Client: The target is a CHRD domain-containing protein from Noviherbaspirillum: MKTFCLRIFYTVCTCLLLASCGGHNDTPLSAFNTVLTGREVIPAIASSAFGTGIVTVNLDTRIMIASVVTTGIAETEVHIHLAPFGAVGAAQFALARTAGTTLWTASAVLDDTQWRALRSGNFYMDVHSAAAPNGEIRGQLINVFPSSDQIFRVQQARQLSPLAEQQLQQLRDIEDSFDGHFTGVGLTVGF

The starting binder is an antibody Fv: VH: QVQLVQSGAEVKKPGASVKVSCKGSGYNIKYYYMHWVRQAPGQRLEWIGEIQADDDVIKYNQKFKGRVTLTVDISASTAYMELSSLRSEDTAVYYCARGHQPHSDGMDIWGQGTLVTVSS VL: DVVMTQSPLSLPVTPGEPASISCRSSQSLLFNLYYNALNWYLQKPGQSPQLLIYGASYRASGVPDRFSGSGSGTDFTLKISRVEAEDVGVYYCMQIFQYPLTFGQGTKVEIK

The two are predicted to dock like this:
């Protein structure tokens, strides 16, 4: 169930990004995604809620478009923050709810510092709730189709942060602990 | 119509240098990785290095470090690979290839190849 | 260096039949739980290579549906559900996970 949920999320995010990659009409976009879970919150939260996040950036204009879809949470705020894996950082952007849905979006122009931070894996998304005013689920934004340099930079950052390595193990443990009891098959498939 | 057009075949003597050009059209070369790959006769493809001007990335296969220089002239939409101290085993077809998306490696568009022959 | 090993190295086929090419890496290419840094290329006779598959399973633009990629970690497969005459050439897998970027030996597909 958990592995199936992760595969569906990956497929949905990739399908949305592949639409922007429809051939040799060069749209200068770069794309990032994440899965938001309680285990990535600092300190970690035991929550059955999760979310999926996507960011695209137009390279000519530096316009970012961000979106988050959530499941199993009564969200009060959705943000993008600046911090490496395993750390908490300042909010950079707030997303707005699409009325009557769990879809949250934002559009903003990235300055050079923000763009370099996003490329380096130093942005994360989180979702707040009344039960967890400081954040209930969190996910680090990672390039969807990273280059070898982007993979190298992210792995270097993770090696410099023991908490980031711990989070990777926590994500692996979450994946291993789900055995199909998560009855949100509709949640998984509905992506 | 994204295209990569390379400079013509070269015949060189051992110890010389060669500079292969790769002109891109139909896209903004600034945002895409440019890779260089060679293929000696009957051999597999071999990655030489990559350059990405917007990310300030230049990486070389260590096998060629010290002999290879990669550059990009953004205003001319042209990438260059220079290989120095040529030896007979450098005889190969040299390709440029760009990444399939901005800031991504996938090498979806390839140049036509440039044969470099090194003979005494 | 990450060593990429293809099997078979030569694959004679009859048009209309399926074909399968294996690629194995000396280390995992799985990045961030979801992304496999593995691409597939076809070099037709006398031509430059062309991208078939990126990220282990995503078809490049213009690549026919008969091509599919699968696998994760260290073991990857390219399948052609029904080989056509235009599919002859040398197929390469390539890893982009770790420098230097490396190709497999190639699999020559030809009509028997």
């Amino acid at each position: 169930m958990k592995t199936f949920c992760l595969r569906i999320f990956y497929t949905v995010c990739t399908c949305l990004l592949l639409a922007s990659c429809g051939g040799h009409n060069d749209t200068p976009l770069s794309a990032f995604n994440t899965v938001l879970t309680g285990r990535e919150v600092i300190p970690a939260i035991a929550s059955s809620a999760f979310g999926t996040g996507i960011v695209t950036v137009n390279l000519d204009t530096r316009i970012m478009i961000a979106s988050v879809v959530t499941t199993g949470i009564a969200e009060t705020e959705v943000h993008i923050h600046l911090a490496p894996f395993g750390a908490v950082g300042a909010a950079q952007f707030a997303l707005a709810r699409t009325a009557g849905t769990t879809l949250w979006t934002a559009s903003a122009v990235l300055d050079d510092t923000q763009w370099r931070a996003l490329r380096s894996g130093n942005f994360y998304m989180d979702v707040h709730s009344a039960a967890a005013p400081n954040g209930e689920i969190r996910g680090q934004l990672i390039n969807v189709f990273p280059s070898s340099d982007q993979i190298f930079r992210v792995q270097q950052a993770r090696q410099l942060s023991p908490l980031a390595e711990q989070q990777l193990q926590q994500l692996r443990d979450i994946e291993d602990s789900f055995d199909g009891h998560f009855t949100g098959v509709g949640l998984t498939v509905g992506f | 119509q994204v295209q990569l057009v390379q400079s013509g075949a070269e015949v060189k003597k051992p110890g010389a240098s060669v500079k292969v050009s790769c002109k891109g059209s139909g896209y903004n070369i600034k945002y895409y990785y440019m890779h260089w790959v060679r293929q000696a006769p009957g051999q597999r493809l071999e990655w030489i290095g990559e350059i990405q001007a917007d990310d300030d990335v230049i990486k070389y296969n260590q096998k060629f470090k010290g002999r290879v220089t990669l550059t990009v002239d953004i205003s001319a939409s042209t990438a260059y690979m220079e290989l120095s101290s040529l030896r007979s085993e450098d005889t190969a077809v040299y390709y440029c290839a760009r990444g399939h998306q901005p800031h991504s490696d996938g090498m979806d568009i390839w140049g036509q190849g440039t044969l470099v022959t090194v003979s005494s | 260096d990450v060593v990429m090993t293809q099997s078979p190295l030569s694959l004679p086929v009859t048009p209309g039949e399926p074909a399968s090419i294996s690629c194995r890496s000396s280390q995992s290419l799985l990045f961030n739980l979801y992304y496999n840094a593995l691409n597939w290329y076809l070099q037709k006779p006398g031509q430059s290579p062309q991208l078939l598959i990126y990220g282990a399973s995503y078809r490049a633009s213009g690549v026919p549906d008969r091509f599919s990629g699968s696998g994760s970690g260290t073991d990857f497969t390219l399948k052609i559900s029904r080989v056509e005459a235009e599919d002859v050439g040398v197929y390469y897998c390539m890893q982009i996970f770790q420098y230097p970027l490396t190709f497999g030996q190639g699999t020559k597909v030809e009509i028997k």

How does it sit?

Consultant: Numbering each chain sequentially, heavy-chain Tyr33, Ser104 and Asp105 and light-chain Tyr35, Ile96 and Tyr99 gather around target Phe145 to Asp149, where a loop enters a helix. Light-chain Phe31 covers a neighboring hydrophobic patch, while heavy-chain Asp55 pairs with target Arg119. All structures and binding effects here are computed estimates, untested by experiment.

Client: Does heavy-chain p.Tyr33Arg with light-chain p.Asn32Ile strengthen the hold?

Consultant: No, predicted binding weakens. The arginine keeps the hydrogen bond to target Ser147 but loses the ring's packing. The isoleucine trades a hydrogen bond to target Arg158 for contact with Phe85. Either loss could matter.

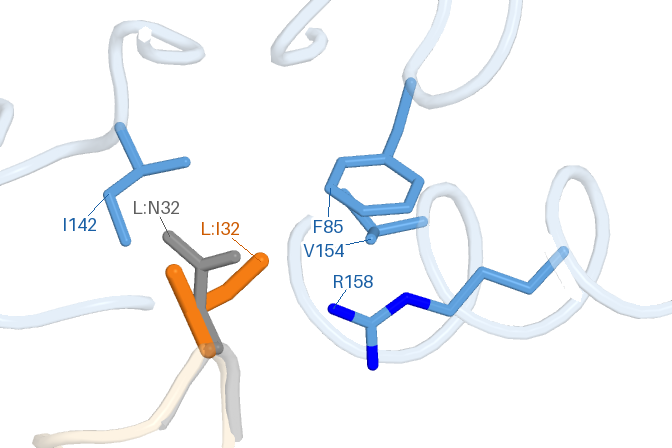
Light-chain p.Asn32Ile near target Phe85 and Arg158, old binder overlaid on the new pose, with the old side chain gray, the new orange and target residues blue. Throughout, dashed lines are the polar contacts of just the one model drawn; the text follows the consensus of the predictions, so the two can differ.

Client: Is heavy-chain p.Asp55Glu/p.Asp105Ser likely to harm binding?

Consultant: No, it is predicted to help, and this variant becomes the baseline. The glutamate preserves the salt bridge to target Arg119, despite approaching negatively charged Asp149. The serine keeps the hydrogen bonds to target Ser148, perhaps with less cost for shedding water than a charged group pays. Light-chain Tyr34 also gains a hydrogen bond to target Asn33. Neither substitution can be credited alone.

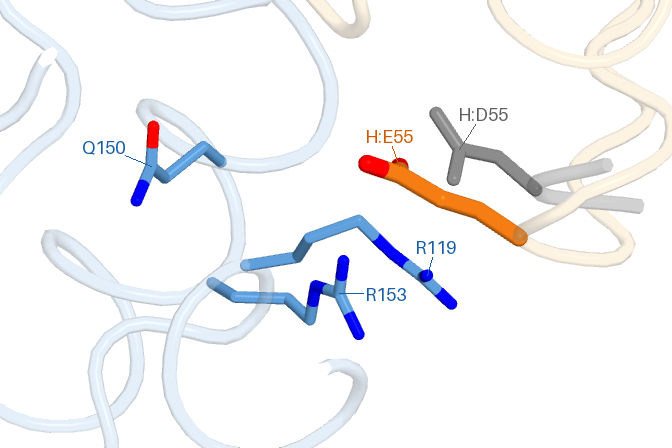
Heavy-chain p.Asp55Glu with target Arg119, Gln150 and Arg153.

Client: Does heavy-chain p.His103Gly with light-chain p.Asn32Gly/p.Tyr34Phe/p.Ala37Tyr leave binding intact?

Consultant: No, predicted binding is severely impaired, and no reliable pose emerges. The substitutions remove the histidine lying against target Trp115 and Arg119, plus polar groups at positions bonding to target Arg158 and Asn33. Two glycines may also loosen the loops, and the new tyrosine may crowd the interface.

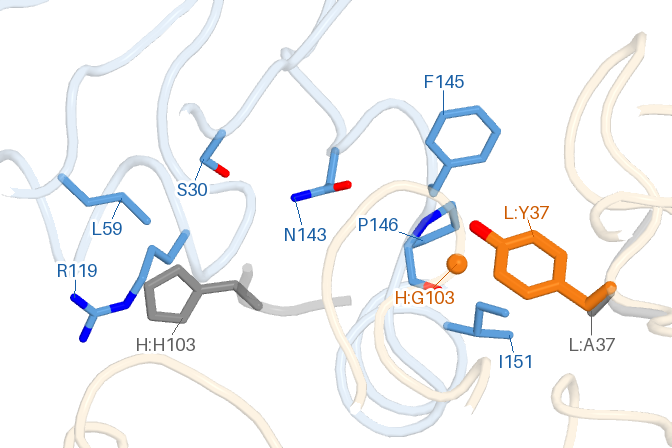
Heavy-chain p.His103Gly and light-chain p.Ala37Tyr overlaid on the earlier pose, with target Arg119, Phe145 and Ile151.

Client: Following heavy-chain p.Gln52Leu/p.Asp108Ala and light-chain p.Leu33Gly/p.Tyr34Arg, how does the binder compare with the baseline?

Consultant: It is predicted to bind better, so all four join the baseline. Where tyrosine bonded to target Asn33, the arginine bonds to both its side chain and backbone, and lies against target Glu175, whose negative charge plausibly suits it. The glycine gives up contact with target Leu171. As the pose shifts, heavy-chain Glu55 gains a hydrogen bond to target Trp115, and heavy-chain Tyr31 settles against target Pro28 and Asp60. Neither substituted heavy-chain position makes lasting contact, though both could contribute indirectly.

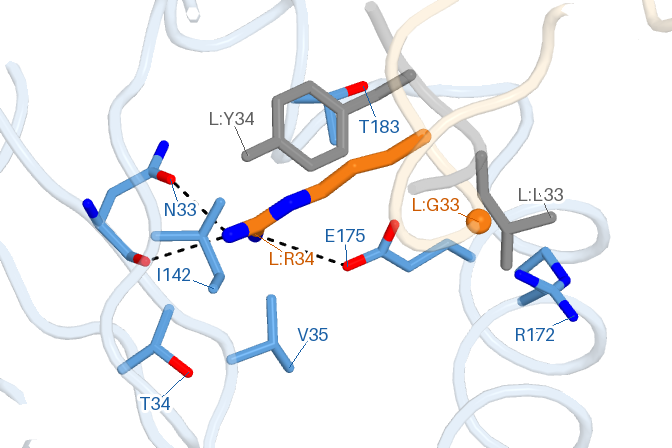
Light-chain p.Leu33Gly/p.Tyr34Arg with target Asn33 and Glu175.

Client: Does heavy-chain p.Tyr31Ile with light-chain p.Leu101Tyr tighten binding?

Consultant: No, modeled binding gets weaker, in a different pose. The isoleucine still meets target Pro28 and Leu59 but cannot supply tyrosine's hydrogen bond to Asp60. The new light-chain tyrosine finds no stable partner where leucine grazed target Ser148.

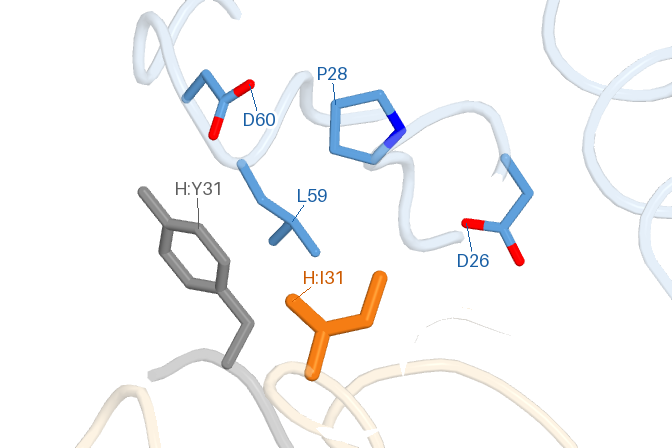
Heavy-chain p.Tyr31Ile with target Pro28, Leu59 and Asp60.

Client: Is heavy-chain p.Tyr33His/p.Glu55Arg likely to be harmful?

Consultant: Yes, it is predicted to be very harmful. The histidine only brushes target Ser147, losing the hydrogen bond, and the arginine abandons target Trp115 and Arg119, possibly repelled by the latter. The pose shifts, and heavy-chain Ser104 loses its bond to the backbone of target Phe145.

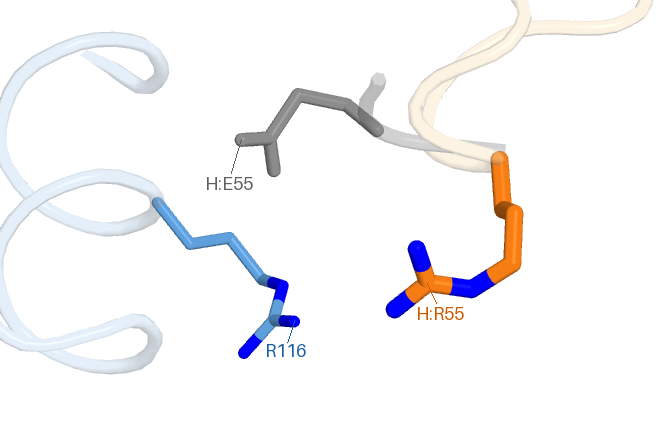
Heavy-chain p.Glu55Arg with target Arg116, old binder overlaid on the new pose.

Client: Does light-chain p.Gly33Arg/p.Arg34Leu preserve binding?

Consultant: No, it impairs predicted binding. The new arginine sits near target Arg39, a like charge. The leucine touches target Tyr10 but forfeits the Asn33 hydrogen bonds and Glu175 contact. The placement of this loop's positive charge appears to matter.

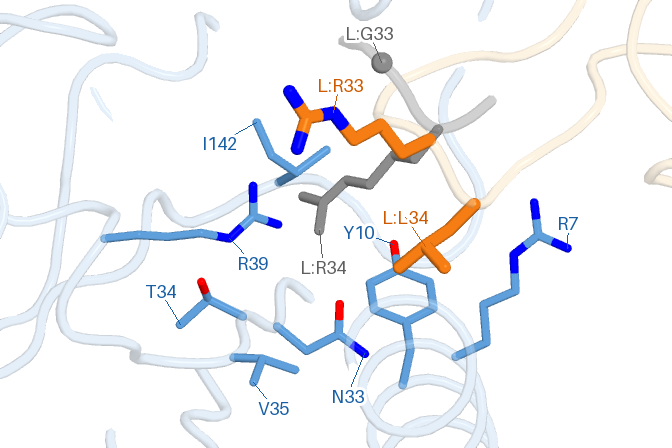
Light-chain p.Gly33Arg/p.Arg34Leu with target Tyr10, Asn33 and Arg39.

Client: How does heavy-chain p.Asp54Glu/p.Glu55Asp compare with the baseline?

Consultant: It is expected to bind worse. Heavy-chain Glu54 takes over the contacts with target Trp115 and Arg119, while heavy-chain Asp55 forms salt bridges to target Arg116 and Arg119. However, heavy-chain Tyr31 loses target Pro28 and Asp60, which may outweigh the added charge pairs.

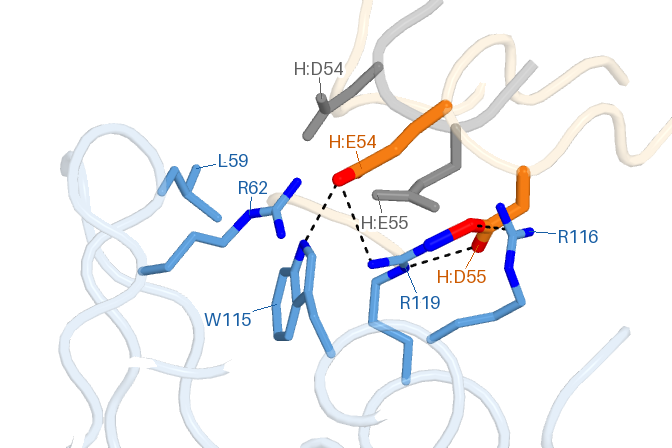
Heavy-chain p.Asp54Glu/p.Glu55Asp with target Trp115, Arg116 and Arg119.

Client: Does heavy-chain p.Glu55Phe/p.Pro102Trp with light-chain p.Phe31Val/p.Arg34Val strengthen the hold?

Consultant: No, predicted binding is far weaker. In a different pose, the new phenylalanine meets target Trp115, and the tryptophan meets target Phe145 and Ile174 instead of Pro28. The small valines lose the packing across target Ile142, Pro146, Ile151 and Val154 and the bonds to Asn33. New aromatic contacts apparently cannot compensate.

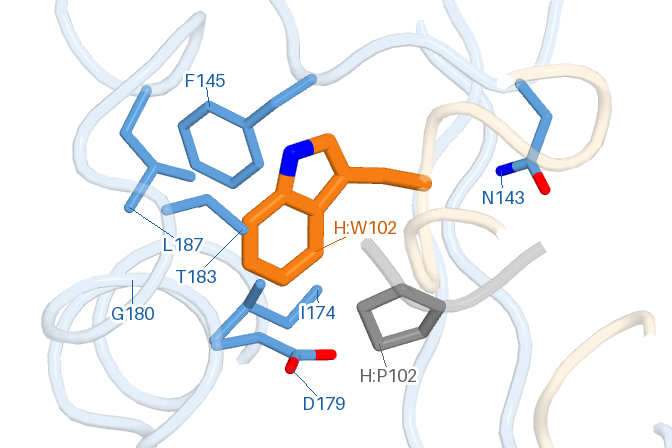
Heavy-chain p.Pro102Trp with target Asn143, Phe145 and Ile174, old binder overlaid on the new pose.

Client: Is heavy-chain p.Leu52Phe/p.Asp54Glu with light-chain p.Arg34Tyr/p.Tyr35Phe likely to hurt?

Consultant: Yes, the predicted harm is large. The heavy-chain phenylalanine only grazes target Arg119, although the glutamate gains a salt bridge to target Arg62. Light-chain Tyr34 bonds to the target backbone at Asn143 instead of Asn33. Light-chain Phe35 loses its packing against target Phe145, and heavy-chain Ser104 its hydrogen bond there, suggesting a loosened center.

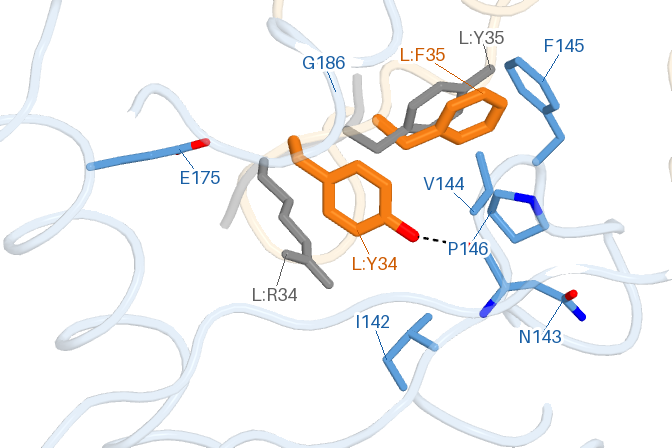
Light-chain p.Arg34Tyr/p.Tyr35Phe with target Asn143, Phe145 and Pro146.

Client: Does light-chain p.Gly33Lys/p.Leu101Tyr leave binding intact?

Consultant: No, computed binding drops sharply. The lysine rests on target Phe85, whereas glycine skimmed Leu168 and Glu175, and the tyrosine again lacks a steady partner. The pose shifts and sheds contacts with target Phe145, Ser148 and Asp149, perhaps to accommodate the extra bulk.

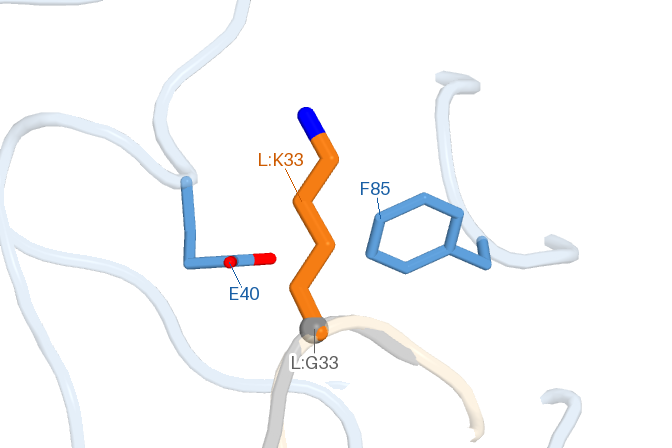
Light-chain p.Gly33Lys with target Glu40 and Phe85, old binder overlaid on the new pose.

Client: After heavy-chain p.Tyr33Leu/p.Pro102Thr and light-chain p.Arg34Lys/p.Ile96Leu, how does binding compare?

Consultant: It is predicted to be much worse than the baseline. The pose shifts, and the leucines lose hydrogen bonds to target Ser147 and Ser148, though the threonine gains bonds to target Ser30 and Asn143. The lysine keeps arginine's charge but none of its contacts, hinting that charge alone is insufficient.

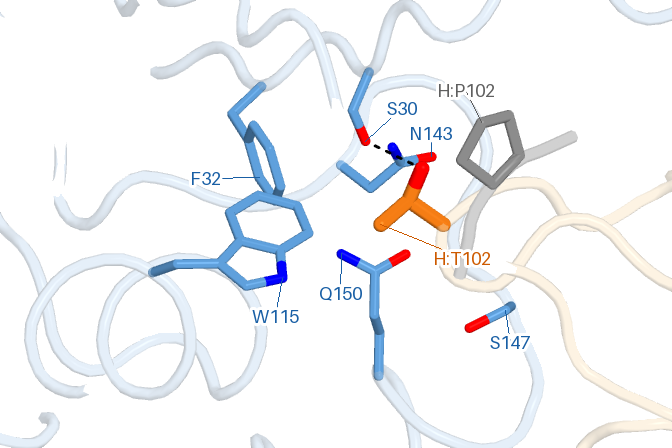
Heavy-chain p.Pro102Thr with target Ser30, Trp115 and Asn143, old binder overlaid on the new pose.

Client: Does heavy-chain p.Pro102Ser with light-chain p.Tyr35Leu improve the grip?

Consultant: No, modeled binding weakens. The serine exchanges packing against target Pro28 for a hydrogen bond to the Leu29 backbone. The leucine retains target Pro146 but loses Phe145. Lost aromatic contact or lost proline rigidity could be responsible.

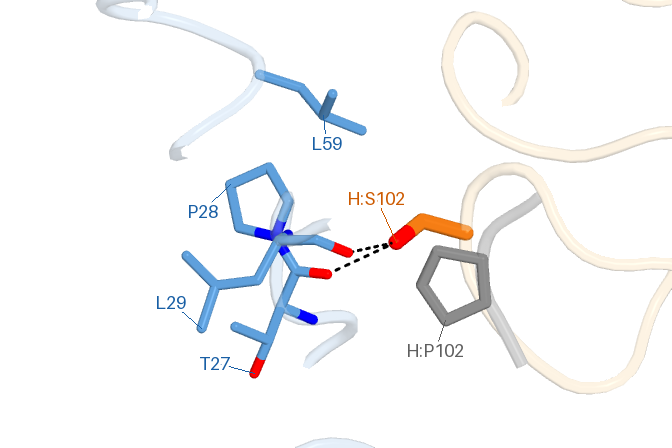
Heavy-chain p.Pro102Ser with target Pro28 and Leu29.

Client: Is heavy-chain p.Tyr33Arg/p.Ser105Phe with light-chain p.Phe97Leu/p.Tyr99Arg likely to damage binding?

Consultant: Yes, severely, according to the prediction. These positions normally hold target Ser147, Ser148, Asp149, Ile151 and Gln155. The variant sits differently, with none of the four making sustained contact. Added bulk and charge may fit this central region poorly.

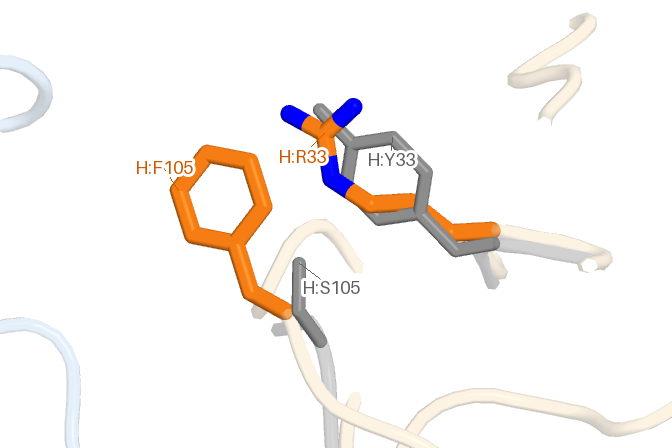
Heavy-chain p.Tyr33Arg/p.Ser105Phe, old binder overlaid on the new pose, with no target residue near enough to draw.

Client: Does light-chain p.Tyr58Arg/p.Tyr99Thr keep binding intact?

Consultant: No, predicted binding suffers. The arginine, at a previously unengaged position, merely brushes target Val144 and Phe145. The shorter threonine loses packing against target Ser148 and Asp149 and the bond to the latter's backbone. Light-chain Ile96 also loses its bond to target Ser148.

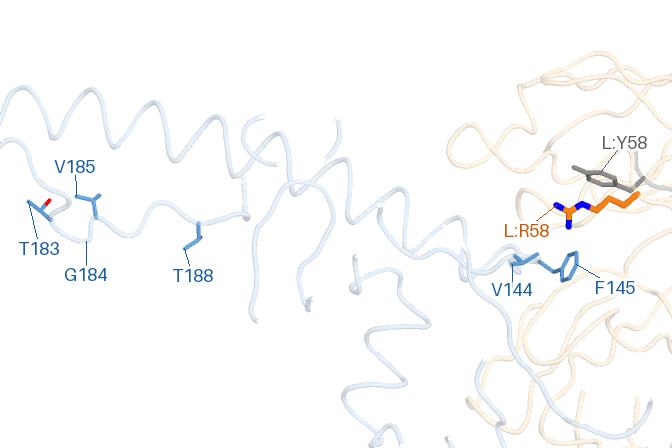
Light-chain p.Tyr58Arg with target Val144 and Phe145.

Client: Which design is best overall?

Consultant: The one carrying heavy-chain p.Gln52Leu/p.Asp55Glu/p.Asp105Ser/p.Asp108Ala and light-chain p.Leu33Gly/p.Tyr34Arg. It is predicted to bind far better than the start, with moderate confidence in its interface.

Its sequence is: VH: QVQLVQSGAEVKKPGASVKVSCKGSGYNIKYYYMHWVRQAPGQRLEWIGEILADEDVIKYNQKFKGRVTLTVDISASTAYMELSSLRSEDTAVYYCARGHQPHSSGMAIWGQGTLVTVSS VL: DVVMTQSPLSLPVTPGEPASISCRSSQSLLFNGRYNALNWYLQKPGQSPQLLIYGASYRASGVPDRFSGSGSGTDFTLKISRVEAEDVGVYYCMQIFQYPLTFGQGTKVEIK

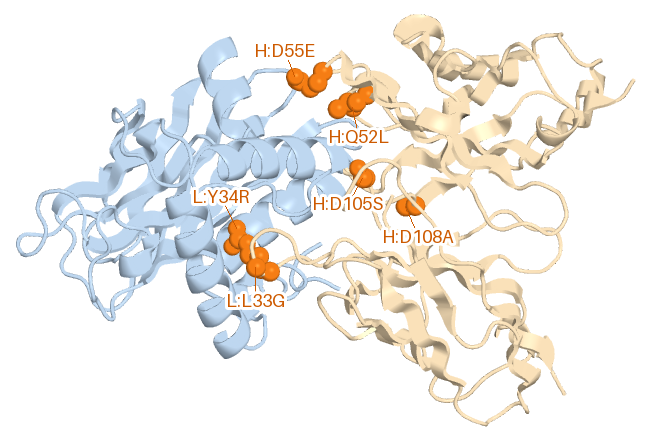
The final complex, target pale blue and binder pale orange, with side chains that differ from the start as orange spheres.

Client: What does this target want from a binder?

Consultant: The predictions favor aromatic and small polar side chains around target Phe145 to Asp149: heavy-chain Tyr33, Ser104 and Ser105, and light-chain Tyr35 and Tyr99. Light-chain Phe31 and Phe97 supply hydrophobic rings around target Ile151. On the flanks, they favor heavy-chain Tyr31 bonding to target Asp60, acidic heavy-chain Glu55 beside target Trp115 and Arg119, polar light-chain Asn32 at target Arg158, and light-chain Arg34 reaching target Asn33 and Glu175.

They disfavor variants that strip the central rings, put long basic side chains at light-chain position 33, or put tyrosine at light-chain position 101. Extra salt bridges do not appear to repay lost contacts. Because every variant combines substitutions, each single-position preference remains an inference.